# Mutating a nanobody against interleukin-1 family member 10

The target was interleukin-1 family member 10 from Sorex, or possibly one domain of it: MCSLPMARYYIIKDKDQKALYIRGDQLLAGNPETDNFCAEKICVLPNRELERTKFPIFLGTHGGSRCLACVKTEEGPSLQLEDVNIEDLYKGGEQTTRFTFFQKSLGSAFRLESAAWPGWFLCSPAKSQELVGLTQETEPSTLTEFYFEQSR

The starting nanobody was: EVQLVESGGGLVQAGGSLRLSCAASGRTFSDVWIGWFRQAPGKERTFVARIEVDDGETYYADSVKGRFTISRDNAKNTVYLQMNSLKPEDTAIYYCAALVFGPNGLLGIYWGQGTQVTVSS

A model of the two together, with the target as the first chain:
């Protein structure tokens, strides 16, 4: 469990009200009213090493032992859960960029842009119980706007 | 919410010194950092200095390193910017800023109203 007092925990929902959850090594989005899962309380910490006005953050599992990473694959940037402690990322060091998202506000919602892959945003799936991923900004039908509900 | 009030700006000759103050009120001074930005006429607002809330580490823009010092007095909810060896190119409106987790969202910046610093040659 992340012990840093500045850590904040959020239930993250997309524009269709699907909540993000974790099953095994996968980050998924589902309907909390009808699907059988518990929404993940995502741990958020700022990246103190990157651009100061772009709101760089790390996103981790509730316990802080795994973090969302944007990694290169043969087919382009891909979202993965990596086994890394979010507190270690917060302390700084080498190679935090793949774990960094820039928070971009759109009214009461946020888009999350990969620092490693400019122009690629966190993307919720169209269908319930499918993978959360990354997408390029130019696809208007994709769910890239998220609401962060602060958790107890 | 956080309200930030700057003071200490003014007119000073090159080579002189000024100390800016930023007093904060509200629930929390800052969750992440408090710092200073400046905006010269016709230019974009740029980073000057910041101090991290959790461990007190400080960061400076290269253009002010060695001349400016940021510090914090937690008891007074105040952050200071000591500006020494001032140059005409330091002329700008100086803004206090605090990075916080907002009540309705993730990170946000609260800005002060700014204080004018003018360095004459």
């Amino acid at each position: 469990m992340c012990s840093l007092p500045m850590a904040r925990y959020y239930i993250i929902k997309d524009k269709d009200q699907k909540a993000l959850y974790i099953r095994g090594d996968q980050l998924l989005a589902g309907n909390p009213e009808t699907d059988n899962f518990c929404a993940e309380k995502i741990c958020v910490l700022p990246n103190r090493e990157l651009e100061r006005t772009k709101f760089p953050i790390f996103l981790g599992t509730h316990g802080g032992s795994r973090c969302l990473a944007c990694v290169k694959t043969e087919e382009g940037p891909s979202l993965q859960l990596e086994d890394v402690n979010i507190e270690d990322l917060y302390k700084g060091g080498e190679q935090t960029t793949r774990f960094t998202f820039f928070q971009k506000s759109l009214g009461s919602a946020f888009r999350l842009e990969s620092a490693a892959w400019p122009g690629w945003f966190l993307c919720s799936p169209a269908k319930s119980q499918e993978l959360v991923g990354l997408t390029q900004e130019t696809e208007p039908s994709t769910l890239t706007e998220f609401y962060f509900e602060q958790s107890r | 919410e956080v309200q930030l009030v700057e003071s200490g700006g003014g007119l000073v000759q090159a080579g002189g010194s000024l100390r800016l103050s930023c007093a904060a009120s509200g629930r929390t001074f800052s969750d992440v950092w408090i710092g200073w930005f400046r905006q010269a006429p016709g230019k974009e607002r740029t980073f000057v200095a910041r101090i991290e809330v959790d461990d007190g580490e400080t960061y400076y823009a290269d253009s002010v390193k060695g001349r400016f010092t940021i510090s914090r007095d937690n008891a007074k909810n105040t952050v200071y910017l000591q500006m020494n060896s001032l140059k005409p190119e330091d002329t700008a409106i100086y803004y206090c800023a605090a990075l916080v987790f907002g009540p309705n969202g993730l990170l946000g910046i609260y800005w002060g109203q700014g204080t004018q610093v003018t360095v004459s040659s």

Every structure and every effect on binding described here was predicted by computer, and none was measured.

## CDR3 and the target's hydrophobic surface

The first step put asparagine in place of Arg50 in the nanobody's CDR2 and arginine in place of Leu106 in CDR3 (numbering is sequential along each chain). The modelled interface deteriorated sharply, leaving no reliable pose. Arg50 had hydrogen-bonded to the backbone of target Arg48 and leaned on target Arg52, while Leu106 had nestled among the target's Tyr10, Val44, Gln103 and Phe148. A charge probably suited that largely nonpolar patch poorly, though either mutation could have been responsible.

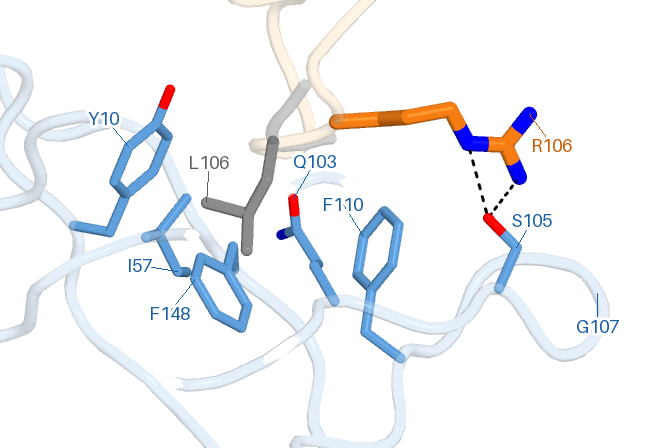
Arginine (orange) in place of Leu106 (gray), with target residues including Tyr10, Gln103 and Phe148 in blue. Dashes in these pictures mark polar contacts in a single prediction; the text follows the consensus of the predictions, so the two can differ.

With phenylalanine in place of Leu107, again on the starting design, the modelled interface deteriorated severely. This CDR3 leucine had rested against the target's Phe55 and Ile57, its backbone hydrogen-bonded to target Gln103. The mutant could not be placed with confidence, perhaps because a rigid ring did not fit where the branched side chain had.

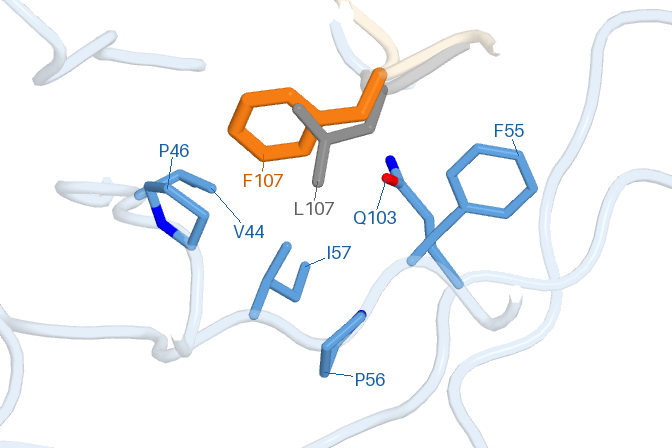
Phenylalanine in place of Leu107, near target Phe55, Ile57 and Gln103.

Tryptophan in place of Phe101, also in CDR3, improved the modelled interface and gave a new incumbent. Phenylalanine had lain against the target's Arg8 and Val44. Tryptophan kept both, reached target Pro46 and hydrogen-bonded to the backbone of target Met6. Its larger ring carries an NH donor that phenylalanine lacks, which may have helped in this design. Elsewhere, the nanobody's Trp33 met target Arg52, and its Asp54 stopped packing against target Tyr90.

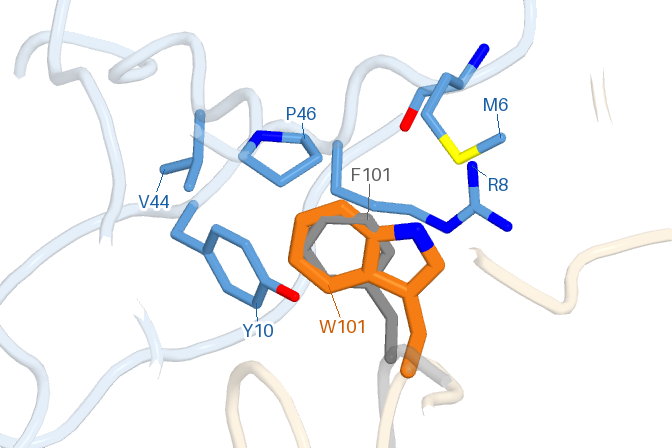
Tryptophan in place of Phe101, with target Met6, Arg8, Val44 and Pro46.

Next came serine in place of both Leu106 and Gly108, and the modelled interface deteriorated. Leucine had touched the target's Tyr10, Gln103 and Phe148, whereas Ser106 lay only against target Phe110. Position 108 merely grazed target Phe55 either way, and the backbone hydrogen bond of the nanobody's Gly105 moved from target Tyr10 to Gln103. Lost hydrophobic coverage at 106 was a plausible cause, although replacing a glycine could also have strained the loop.

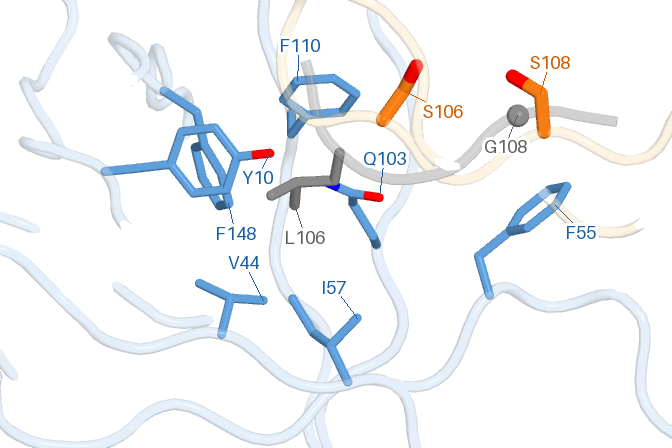
Serine in place of Leu106 and Gly108, with target Tyr10, Phe55, Phe110 and Phe148.

Threonine in place of Ile109 made the modelled interface deteriorate badly. Isoleucine had covered the target's Thr53 and Phe55 from the end of CDR3, and no dependable pose emerged without it. Threonine branches in the same way but is shorter and more polar, suggesting that this spot needed nonpolar bulk.

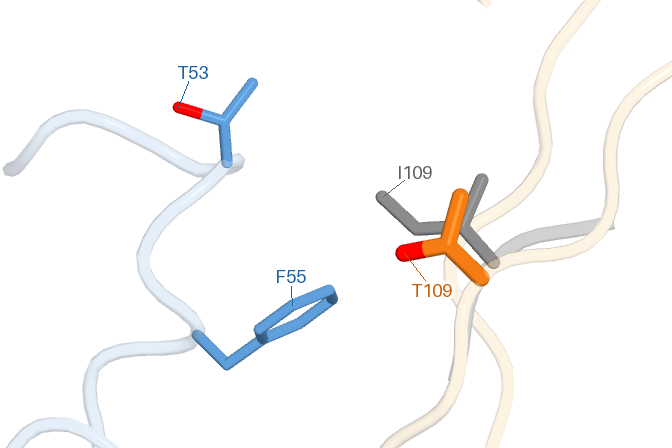
Threonine in place of Ile109, beside target Thr53 and Phe55.

With methionine in place of Leu99, near the start of CDR3, the modelled interface was essentially unchanged. Both side chains rested on target Phe55, so a more flexible hydrophobic residue seemed to add nothing. The incumbent kept its leucine.

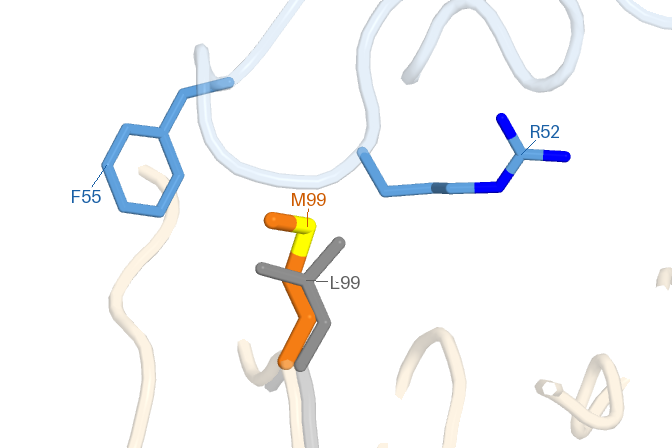
Methionine in place of Leu99, beside target Arg52 and Phe55.

## Across CDR1 and CDR3

Aspartate in place of Ser30, in CDR1, improved the modelled interface and was carried forward. Serine had only brushed target Arg8, while aspartate formed a salt bridge with it. The likely benefit was a negative charge set within reach of a positive one, with little added bulk.

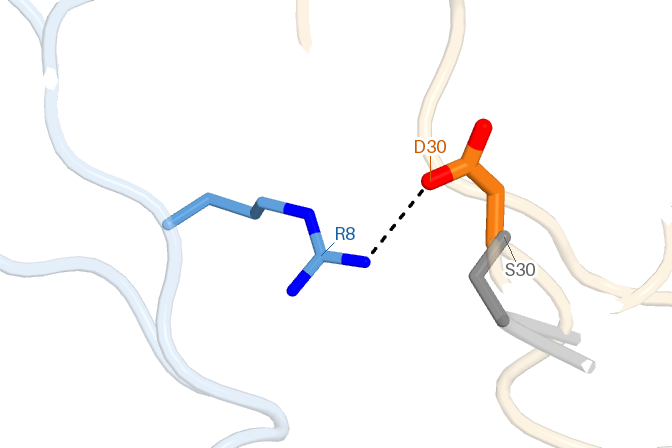
Aspartate in place of Ser30, with target Arg8.

Back in CDR3, a step put tryptophan in place of Leu106, and the modelled interface deteriorated steeply. In the incumbent, leucine sat among the target's Tyr10, Gln103, Phe110 and Phe148; the mutant had no trustworthy pose. Tryptophan may have been too large for the space. Taken with the arginine and serine variants, this suggested a need for both nonpolar character and moderate size.

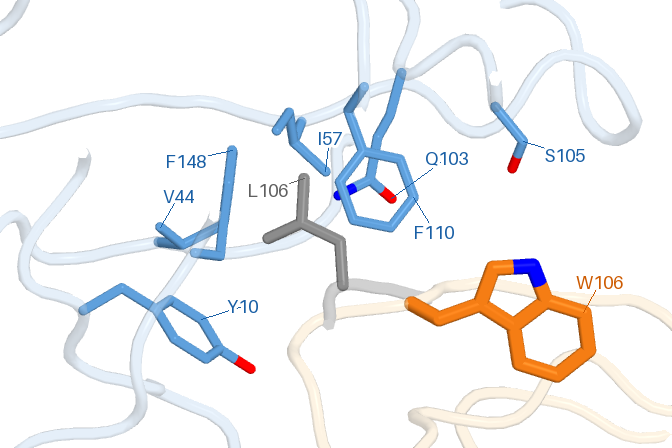
Tryptophan in place of Leu106, among target Tyr10, Gln103, Phe110 and Phe148.

When glutamine went in place of Leu99, the modelled interface improved, and the mutant became the incumbent. Glutamine preserved leucine's contact with target Phe55 and added a hydrogen bond to the backbone of target Arg52. Its carbon stem can still pack while its amide tip offers polar chemistry, which could explain why it helped where methionine had not.

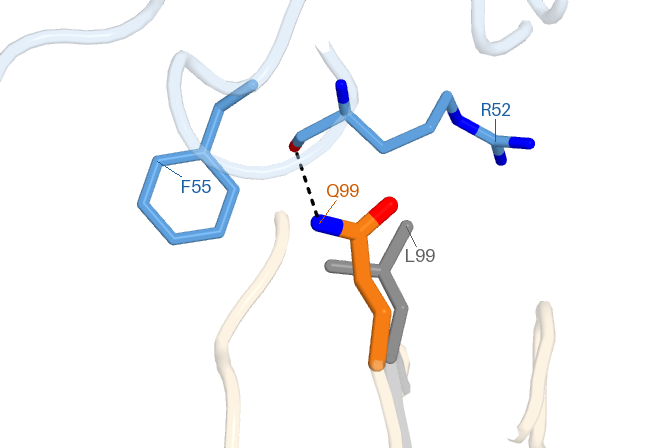
Glutamine in place of Leu99, with target Arg52 and Phe55.

Glutamate in place of Gln99, together with leucine in place of Gly102, improved the modelled interface again, and both were kept. Glu99 traded the backbone hydrogen bond and the contact with target Phe55 for a salt bridge to target Arg52. Position 102 had no lasting target contact before or after, and the nanobody's Leu106 lost a contact with target Val44. The charge pair was the visible explanation, but Leu102 might have contributed by shaping CDR3, and neither mutation was tried alone.

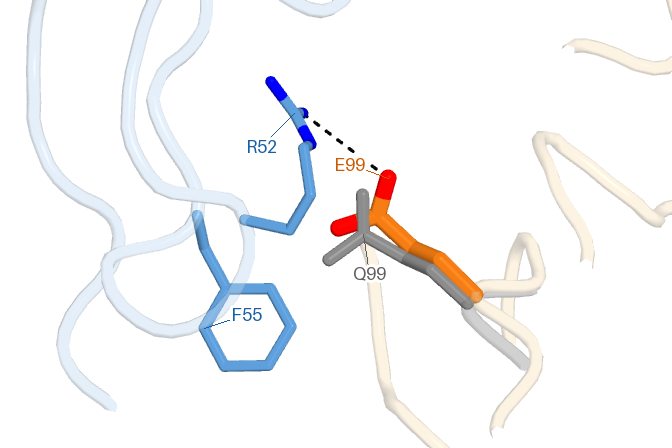
Glutamate in place of Gln99, with target Arg52 and Phe55.

## CDR2 and the edge of CDR1

With tryptophan in place of both Arg50 and Glu57 in CDR2, the modelled interface deteriorated. Trp50 still lay against target Arg52 and removed a close approach of like charges, but it gave up arginine's hydrogen bond to the backbone of target Arg48. Glu57 had skimmed that same Arg48, while Trp57 found no steady partner. The nanobody's framework residue Trp111 also lost touch with target Thr53. The missing hydrogen bond may have mattered, though the two mutations could not be judged separately.

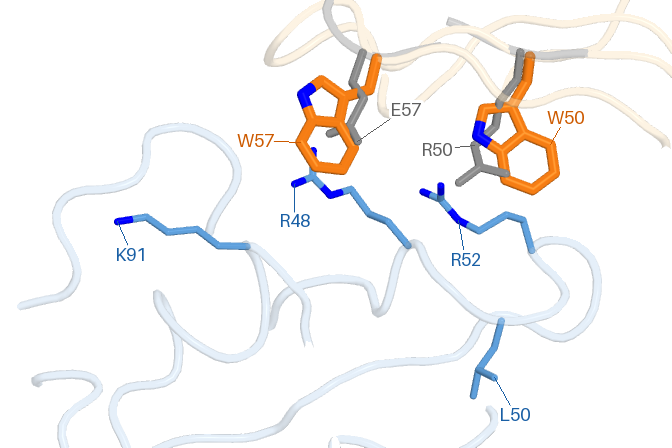
Tryptophan in place of Arg50 and Glu57, with target Arg48, Leu50, Arg52 and Lys91.

Glycine in place of the nanobody's Glu52 also caused the modelled interface to deteriorate. Glutamate had both packed against target Arg48 and formed a salt bridge with it. Glycine, having no side chain, did neither, which probably accounted for the decline. The contact between the nanobody's Trp111 and target Thr53 disappeared here too.

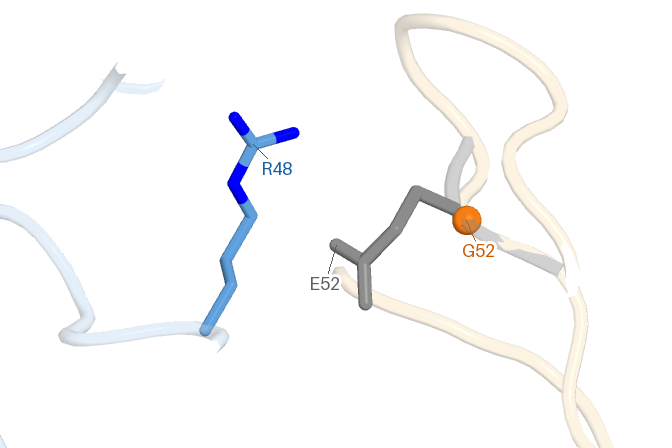
Glycine in place of Glu52, beside target Arg48.

In CDR1, tyrosine in place of Phe29 left the modelled interface much as it was, and the incumbent stood. Phenylalanine had made no consistent contact, and tyrosine scarcely reached target Arg8. The added hydroxyl apparently had little to work with.

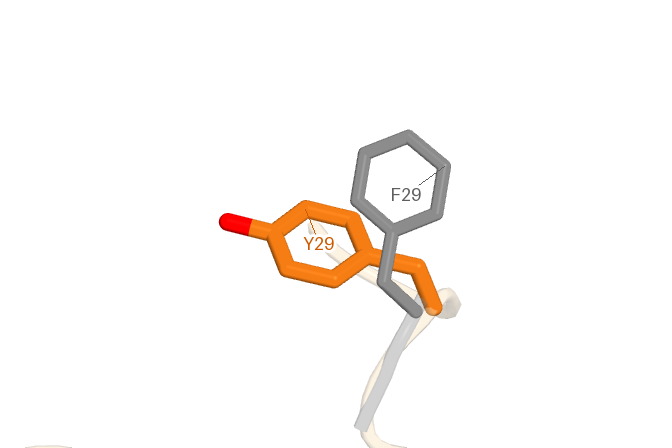
Tyrosine in place of Phe29, with no target residue close enough to be drawn.

Tryptophan in place of Asp54, in CDR2, made no appreciable difference to the modelled interface and was not kept. Aspartate had touched target Met6 and hydrogen-bonded to target Tyr90, whereas tryptophan spread over the target's Pro5 and Met6. Meanwhile, the nanobody's Val32 and Trp101 lost their own contacts with Met6, including Trp101's hydrogen bond. The new packing may simply have offset those losses.

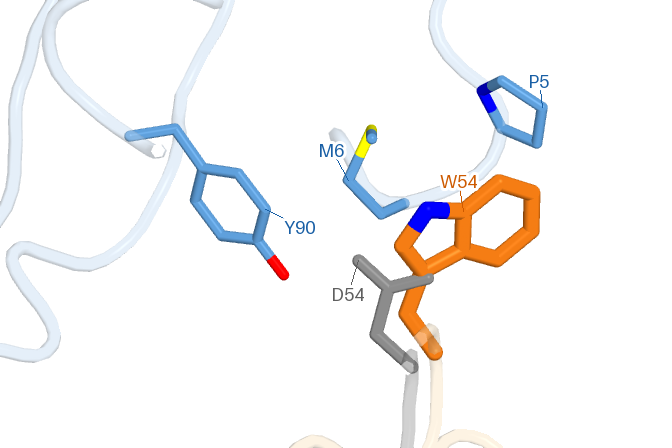
Tryptophan in place of Asp54, with target Pro5, Met6 and Tyr90.

After glutamate went in place of Tyr59, the modelled interface held steady, so the incumbent remained. This CDR2 tyrosine had only skirted the target's Arg48 and Glu49, and glutamate made no stable contact. Farther away, the backbones of the nanobody's Leu102 and Pro103 gained hydrogen bonds to target Gln150, while its Arg50 lost the bond to target Arg48 and its Trp111 left target Thr53. Merely putting an acid near an arginine did not produce a salt bridge.

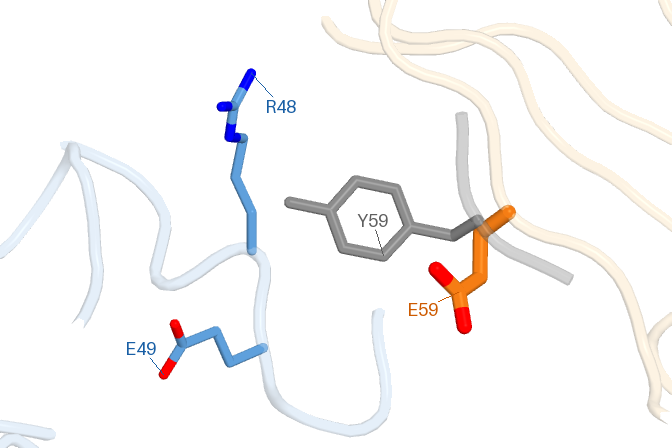
Glutamate in place of Tyr59, near target Arg48 and Glu49.

## The middle of CDR3 and its neighbours

Serine in place of Pro103 had no clear effect on the modelled interface, and proline stayed. Each residue made only glancing contact with target Gln150, suggesting that the interface depended little on proline's ring.

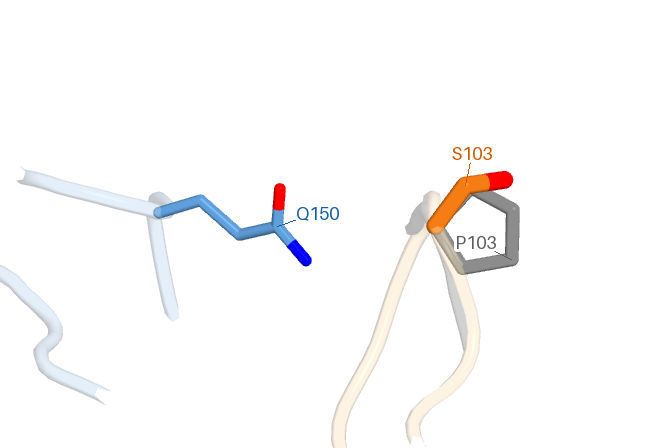
Serine in place of Pro103, beside target Gln150.

Phenylalanine in place of Trp101 restored the starting residue, and the modelled interface stayed about level. Phenylalanine touched the target's Met6, Arg8 and Pro46 but lacked tryptophan's hydrogen bond and its contact with target Val44. The nanobody's Trp111 again left target Thr53. The contacts did not explain why tryptophan's earlier advantage had faded; possibly the mutations adopted since had made it less important. The incumbent retained Trp101.

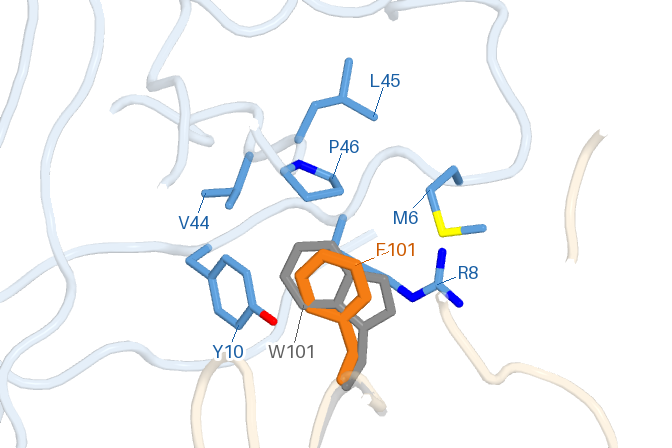
Phenylalanine in place of Trp101, with target Met6, Arg8, Val44 and Pro46.

Glutamate in place of Asp31 in CDR1 was paired with tyrosine in place of Leu107, and the modelled interface deteriorated greatly. Either acid at 31 hardly reached target Met6. Tyr107 pressed against the target's Pro46, Phe55 and Ile57 but lacked Leu107's backbone hydrogen bond to target Gln103. The nanobody's Trp101 lost its hydrogen bond to target Met6 and its packing against target Val44 and Pro46, as though crowded out. The mutations were not separated, but the earlier phenylalanine result also pointed to trouble with a ring at 107.

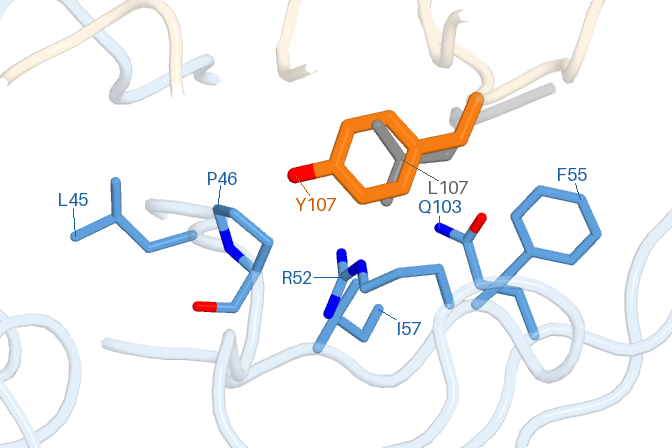
Tyrosine in place of Leu107, with target Pro46, Phe55, Ile57 and Gln103.

## The whole interface

The best design carried aspartate in place of Ser30, glutamate in place of Leu99, tryptophan in place of Phe101 and leucine in place of Gly102. Its modelled interface was confidently predicted and had improved greatly over the start.

Its sequence was: EVQLVESGGGLVQAGGSLRLSCAASGRTFDDVWIGWFRQAPGKERTFVARIEVDDGETYYADSVKGRFTISRDNAKNTVYLQMNSLKPEDTAIYYCAAEVWLPNGLLGIYWGQGTQVTVSS

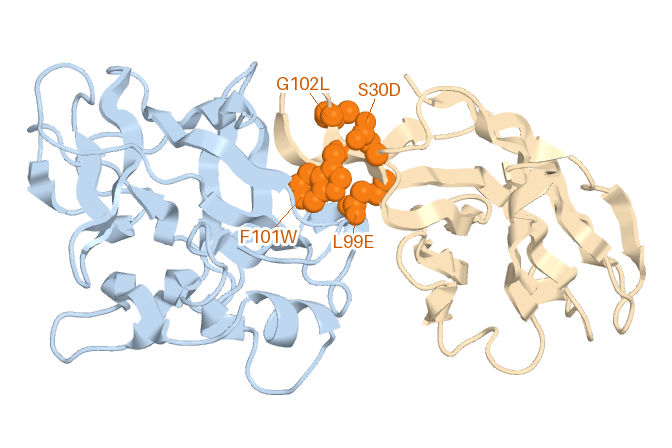
The final complex, with the target pale blue, the nanobody pale orange and side chains that differ from the start as orange spheres.

The predictions favored a binder with aliphatic CDR3 side chains on the target's aromatic surface: Leu106 against target Tyr10, Phe110 and Phe148, and Leu107 and Ile109 against target Phe55. Backbone hydrogen bonds from that loop to the target's Tyr10 and Gln103 accompanied the packing. An aromatic residue at binder position 101 covered target Arg8 and Pro46, with tryptophan ahead early and phenylalanine comparable later.

Around that core, the predictions favored acids positioned to pair with the target's arginines: binder Asp30 with Arg8, binder Glu52 and Asp55 with Arg48, and binder Glu99, tested only alongside Leu102, with Arg52. Binder positions 29, 54, 59 and 103 each tolerated the one substitution tried.

The changes to avoid, by these predictions, were aromatic rings at binder positions 106 or 107, a smaller polar residue at 109 and removal of the Glu52 side chain. Polar residues at 106 and replacements for Arg50 also looked unfavorable, though that evidence came only from paired mutations.